Student: A phenylalanine on one helix of the target meets several nanobody side chains at once. The target is a nucleotidyltransferase domain-containing protein from a Phycisphaerales bacterium.

Target sequence: MHPLIAEKLGQIQALCRRHAVARLWLIGSGAEGSSFDPSRSDVDFVVEFLPEAMSMPRHPYFDLLAEFERLLGRKVDLISESAIENRYFRRAVESTKVAVYAAA

Starting nanobody: QVQLVESGGGLVQAGGSLRLSCVVSGSVFNIHYMGWYRQAPGKQRELVAAIFIDGFPYYVDSVKGRFTISKDNAKKTVYLQMNSLKPEDTADYFCNLRGPRRGRGDVWGQGTQVTVSS

Predicted structure:
């Protein structure tokens, strides 16, 4: 995990709690760390939401995405775990996947 | 090959209603959400509403309570019911199909014009 992301881990987890996240994983260069370029790299997450998300005023996806982009000062690719149907994409995700948050 | 075709736009007086339809044709895989965006003359395209695979919607604040997004999976169609229309809702409305990754598998329709007169 790249230090830029690691130093904000507590805030990332607080946003996850606020937005009914069940699990969050970091993937790609941010998870690997060595290939991450702080001046240009995007941050890639895979997210799964709790069933309780359906009790929120609106689907939390876009609000969470906006908060992550503000916090990290860069573009974020926020991928719903349920939307990963392609076997090759799923395999690529599983190979870099680092757990960041799990609800209690 | 996936195609989106919007319909239902037109001219309506303020306070009126319109229902937009977006018909999906072709083989569709890896859907994250479907959404409606709009673009007024001289402005950037903006999200209006989205519906996720589980059917749970998202609305921007400016349309919440007035617009309703829905889907009919059997007809492969997504709808935007627009009530209490205001002149500021005047725009080209575009249907969008979003894949799981940014910049991949995104499909856009040609758009349908909505004009709300005062």

How do they fit together?

Tutor: Every structure and outcome here comes from prediction, with no affinity measured. Numbering runs sequentially along each chain, without an antibody scheme. That phenylalanine, target Phe62, contacts binder Tyr33, Leu47, Ala50, Phe52 and Tyr58. CDR1 also reaches target Ser80 and Glu85, while CDR3 lies against Asp77 and Phe89. We compare each mutant with the baseline, the best design so far.

Student: What does binder Asn30 to Asp do in CDR1?

Tutor: The rank is essentially unchanged, so Asn stays. Both side chains hydrogen-bond to the backbone of target Glu85 and Asn86. Asp loses a bond from its own backbone to Glu85 and brings like charges together, with no evident net cost.

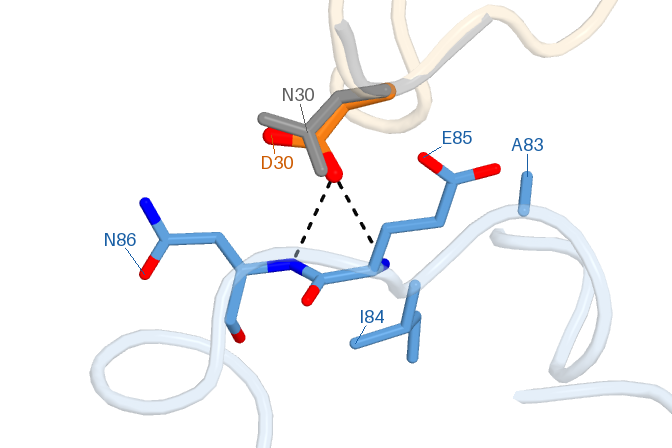
Asn30 to Asp near target Glu85 and Asn86, with the old side chain gray, the new one orange and target residues blue. Dashes in these pictures mark polar contacts in a single prediction; some don't hold up in repeat predictions, and the text doesn't count them.

Student: And His32 to Gln with Arg102 to Pro?

Tutor: This mutant ranks better and becomes the baseline. In CDR1, His32 contacts target Tyr61, Ser80 and Ala83, whereas Gln rests against Ile79 and hydrogen-bonds to Ser80's backbone. In CDR3, Pro102 lies against target Asp77, giving up a backbone hydrogen bond but removing a positive charge near Lys75. Less repulsion may help, though neither mutation is isolated.

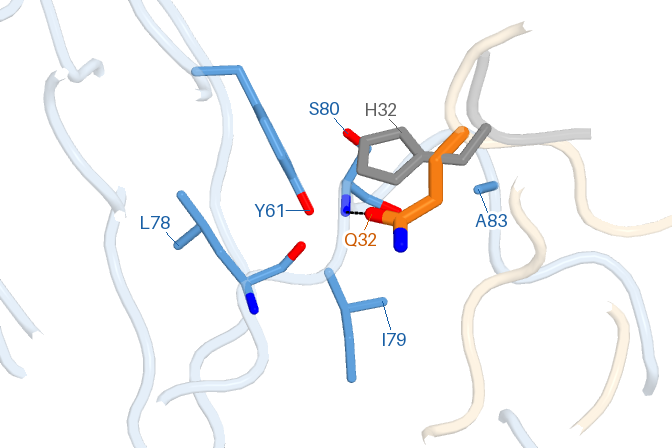
His32 to Gln beside target Tyr61, Ile79, Ser80 and Ala83.

Student: What about Asp54 to Glu, Pro57 to Thr and Gly103 to Arg?

Tutor: The calculation disfavors them. Glu54 gains hydrogen bonds to target Ser80 and Ser82, and Arg103 only grazes Asp77. But position 57 loses its backbone bond to target His59, and neighboring contacts with Arg58 and His59 disappear. The longer Glu may draw CDR2 away from that loop.

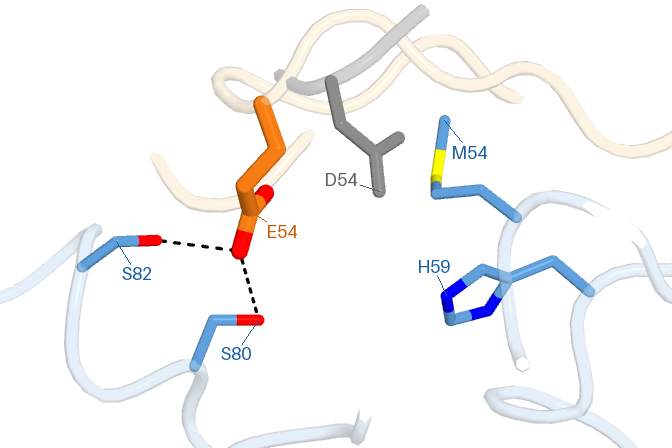
Asp54 to Glu among target Met54, His59, Ser80 and Ser82.

Student: Suppose we combine Asn30 to Asp, Phe56 to Gly and Pro57 to Thr?

Tutor: That combination is favored, and all three carry forward. Asp30 bonds to the backbone of target Glu85 and Asn86. Gly56 gives up the ring's contacts with target Met54, Arg58 and His59, while Thr57 keeps the backbone bond to His59 this time. Glycine may let CDR2 settle more comfortably, but the contacts don't show why the mutant improves.

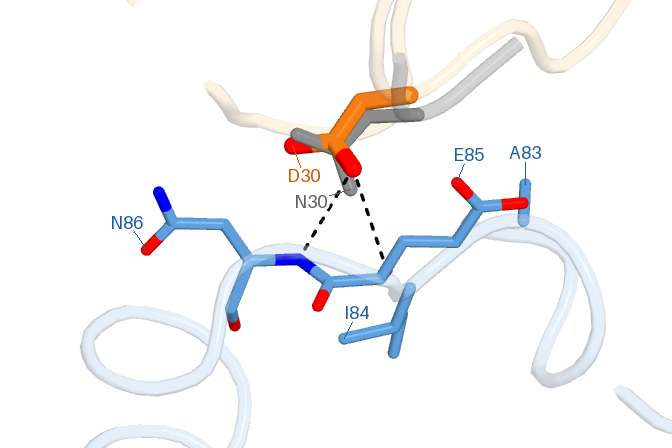
Asn30 to Asp alongside target Ala83, Glu85 and Asn86.

Student: How about Pro100 to Ala and Pro102 to Ile in CDR3?

Tutor: The calculation has no real preference, so both prolines remain. Ala100 keeps target Ala83 and swaps Phe89 for Ile84. Ile102 keeps Phe89 and trades Asp77 and Ile79 for Ile27 and Asp44. This looks like an even exchange of packing.

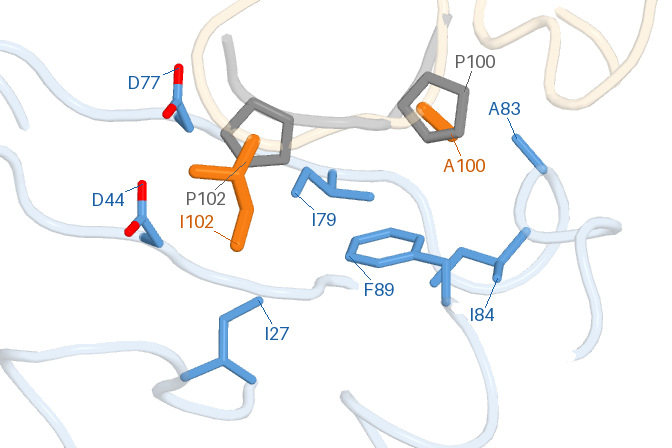
Pro100 to Ala and Pro102 to Ile near target Ile27, Ile79, Ala83 and Phe89.

Student: What happens with Asp30 to Asn and Arg101 to Thr?

Tutor: They rank worse. Asn30 preserves the hydrogen bonds to the target backbone. Arg101 lies along target Asn86 and Phe89, but the shorter Thr hardly reaches Phe89. Lost coverage of that ring is a plausible cause.

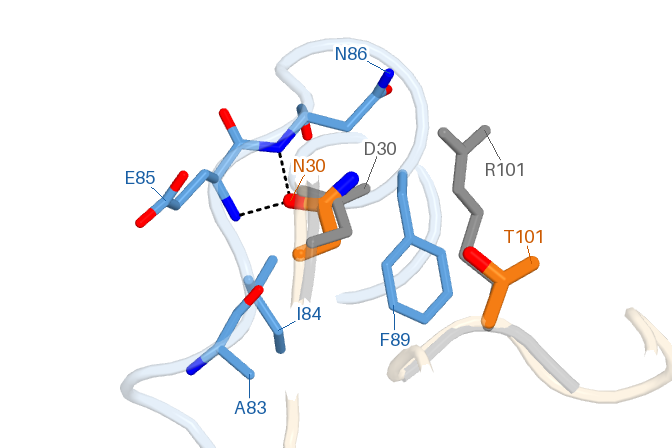
Asp30 to Asn and Arg101 to Thr near target Glu85, Asn86 and Phe89.

Student: And Asp30 to Asn with Ile53 to Thr?

Tutor: This pair is also disfavored. Asn30 keeps its bonds, while position 53 loses a faint contact with target Ser82. Binder Tyr58 also loses its hydrogen bond to target Arg58, and Pro102 leaves Asp77. Both mutants restoring Asn fall back, hinting that Asp suits this baseline, but each has a second mutation.

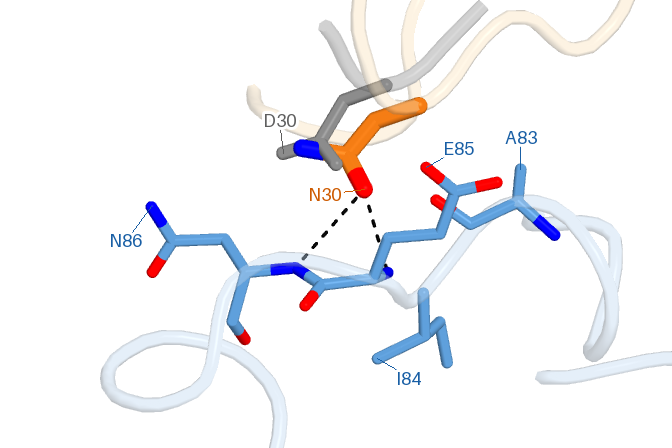
Asp30 to Asn against the target stretch from Ala83 to Asn86.

Student: What of binder Tyr58 to Arg with Arg101 to Val?

Tutor: They rank far worse, with no reliable predicted arrangement. In the baseline, Tyr58 hydrogen-bonds to target Arg58 and contacts Phe62. Arg there would probably face a like charge, while Val101 could lose the reach to target Phe89.

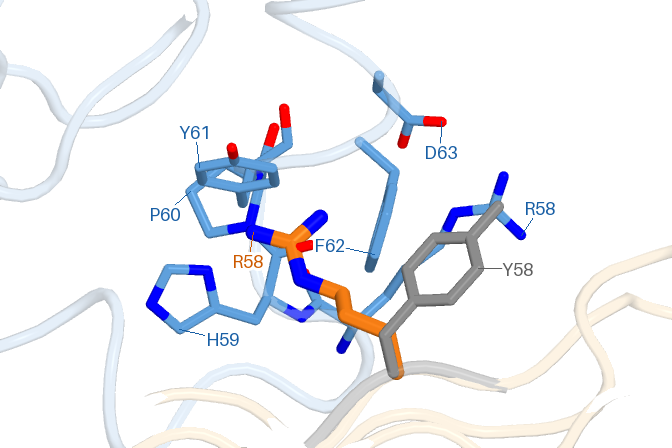
Tyr58 to Arg, overlaid on the earlier design's pose, near target Arg58 and Phe62.

Student: How do Tyr33 to Trp and Pro102 to Gly fare?

Tutor: The calculation strongly disfavors them. Trp33 still meets target Tyr61 and Phe62, but Gly102 loses proline's contacts with Asp77, Ile79 and Phe89. An emptied patch and a floppier CDR3 could explain it, though Trp's bulk may contribute.

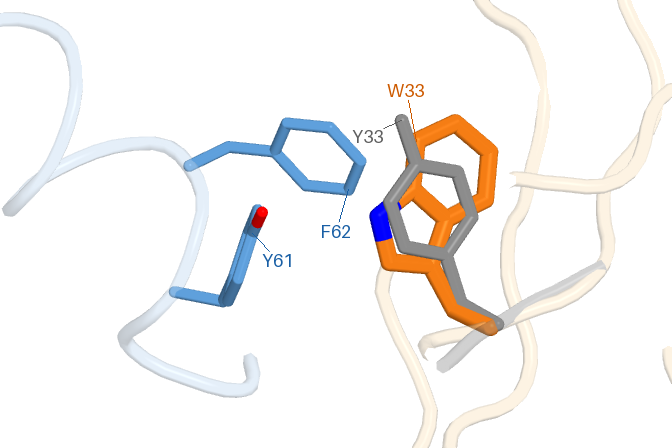
Tyr33 to Trp beside target Tyr61 and Phe62.

Student: What about Phe52 to Leu with Pro100 to Gly?

Tutor: The mutant ranks about level and isn't kept. In CDR2, Leu52 contacts target His59, Tyr61 and Phe62, just as Phe does. Gly100 loses close packing on Ala83 and Phe89, while binder Gly103 gains a backbone bond to target Asp77.

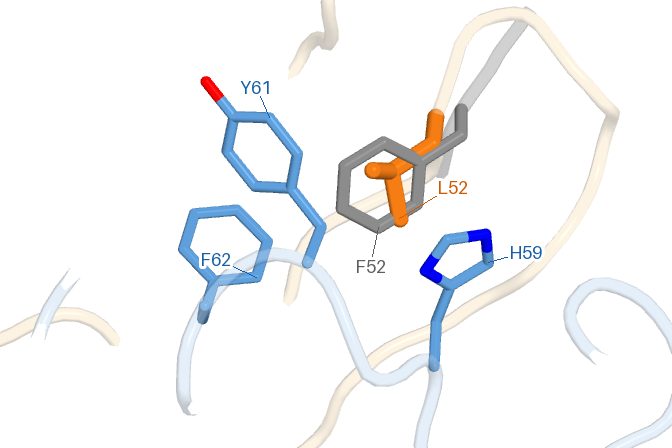
Phe52 to Leu next to target His59, Tyr61 and Phe62.

Student: And Tyr33 to Lys with Gly56 to Asn?

Tutor: That ranks much worse, and the complex cannot be modelled confidently. Lys replaces a ring lying against target Tyr61 and Phe62 with a charge, probably a poor match. Asn adds bulk near Met54 and His59, so the blame may be shared.

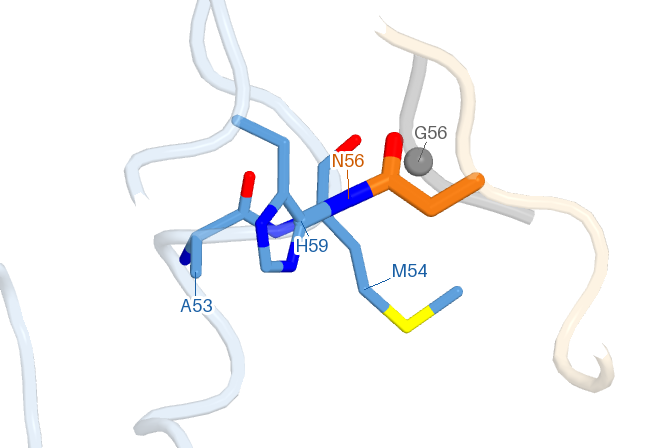
Gly56 to Asn near target Ala53, Met54 and His59.

Student: What do Gly55 to Pro and Pro102 to Val do?

Tutor: They are heavily disfavored, leaving the placement uncertain. Gly55 has no lasting target contact, but proline could distort the CDR2 turn. Val102 might fit target Ile79 and Phe89 differently from proline, although the earlier Ile mutant suggests branching itself is tolerable.

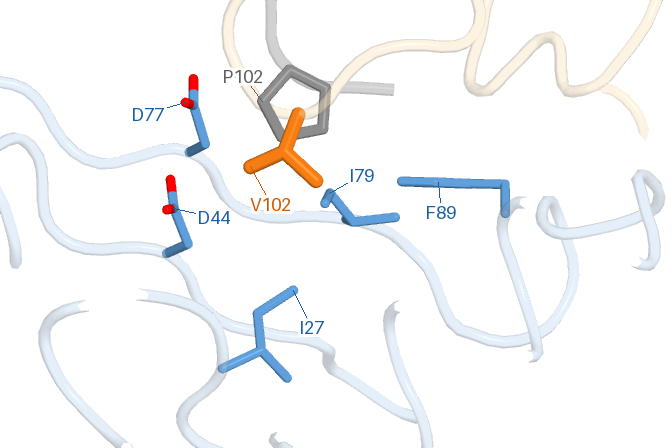
Pro102 to Val among target Asp44, Asp77, Ile79 and Phe89.

Student: How about Gly56 to Asp with Arg101 to Ala?

Tutor: The rank is far worse, again without a trustworthy structure. Ala is likely too short to replace Arg against target Asn86 and Phe89, and Asp puts a charge near Met54. Every mutant shortening Arg101 has dropped, always with another mutation.

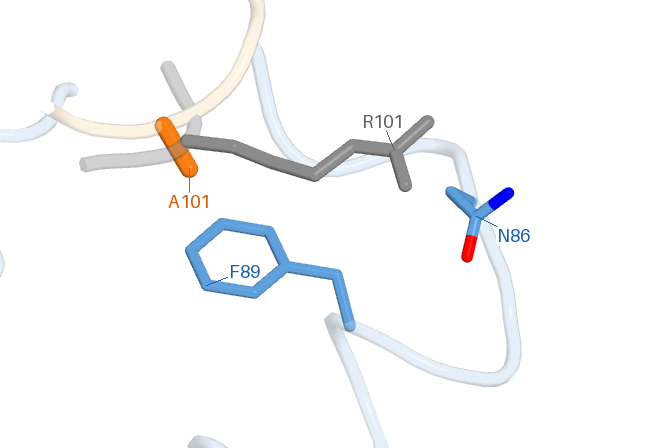
Arg101 to Ala, overlaid on the earlier design's pose, near target Asn86 and Phe89.

Student: And Gly56 to Arg alone?

Tutor: It ranks worse. Where Gly only brushes the target, Arg contacts Met54 and His59 and bonds to the backbone of Ala53, Met56 and Arg58. However, binder Asp54 leaves target Met54, and binder Tyr58 switches its hydrogen bond from target Arg58 to Asp63. The added contacts may come at the expense of CDR2's fit.

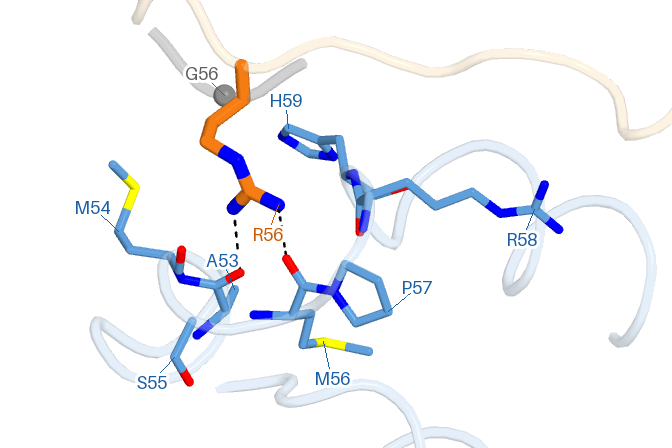
Gly56 to Arg beside target Ala53, Met54, Met56, Arg58 and His59.

Student: What about Phe52 to Leu alone?

Tutor: It is favored and joins the baseline. Leu keeps target His59 and Tyr61, though it loses Phe62 in this model. A smaller hydrophobic group may sit more easily among these rings, but the contacts don't establish that. The result suggests Gly100 offset its benefit earlier.

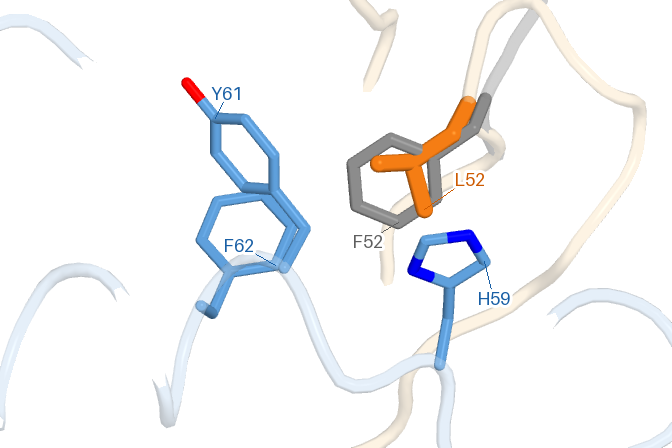
Phe52 to Leu with target His59, Tyr61 and Phe62.

Student: And Ile53 to Ser with Pro100 to Ala?

Tutor: These rank better, and both are kept. Ile53 only skims the target, whereas Ser hydrogen-bonds to Ser82 and nestles against Ala83. Ala100 contacts Ala83 and Phe89 more lightly than proline. Binder Gln32 trades bonds with target Tyr61 and Leu78 for one with Ser80. Serine's small polar side chain seems well suited, though its effect isn't isolated.

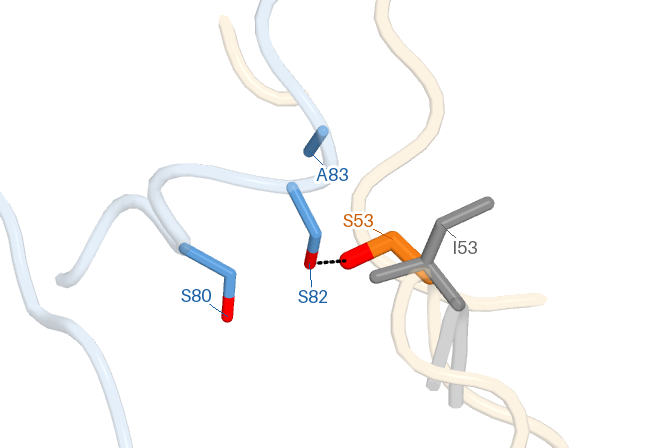
Ile53 to Ser near target Ser80, Ser82 and Ala83.

Student: Which design comes out best overall?

Tutor: That one, which ranks far better than the start and has a confidently predicted interface. It carries Asp30, Gln32, Leu52, Ser53, Gly56, Thr57, Ala100 and Pro102.

Final nanobody: QVQLVESGGGLVQAGGSLRLSCVVSGSVFDIQYMGWYRQAPGKQRELVAAILSDGGTYYVDSVKGRFTISKDNAKKTVYLQMNSLKPEDTADYFCNLRGARPGRGDVWGQGTQVTVSS

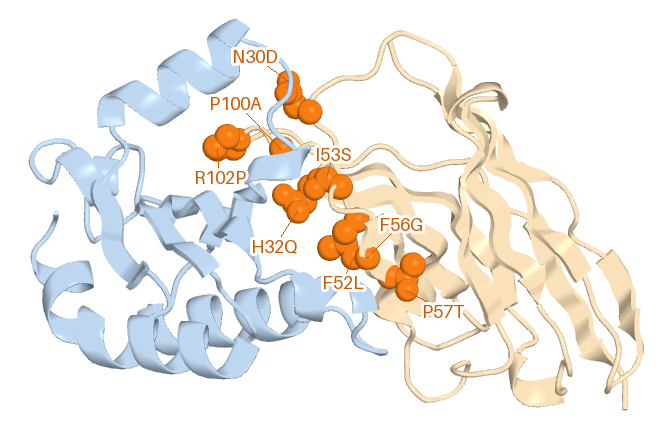
The final complex, with the target pale blue, the binder pale orange and side chains that differ from the start as orange spheres.

Student: So what does this target want from a binder?

Tutor: The predictions favor hydrophobic cover for target Tyr61 and Phe62, supplied by binder Tyr33, Leu47, Ala50, Leu52 and Tyr58. Target Arg58 takes a hydrogen bond from binder Tyr58 and a salt bridge from Asp61, while target His59 pairs with the backbone at position 57. Polar binder residues Asp30, Gln32 and Ser53 supply hydrogen bonds along the target from Ser80 to Asn86. Around target Phe89, the calculation favors a long Arg101 and a compact nonpolar residue such as Pro102.

It disfavors Arg in place of Gly56. With less certainty, because those mutations come in pairs, it also disfavors positive charges at 33 or 58, proline at 55, shortening 101 and removing the side chain at 102.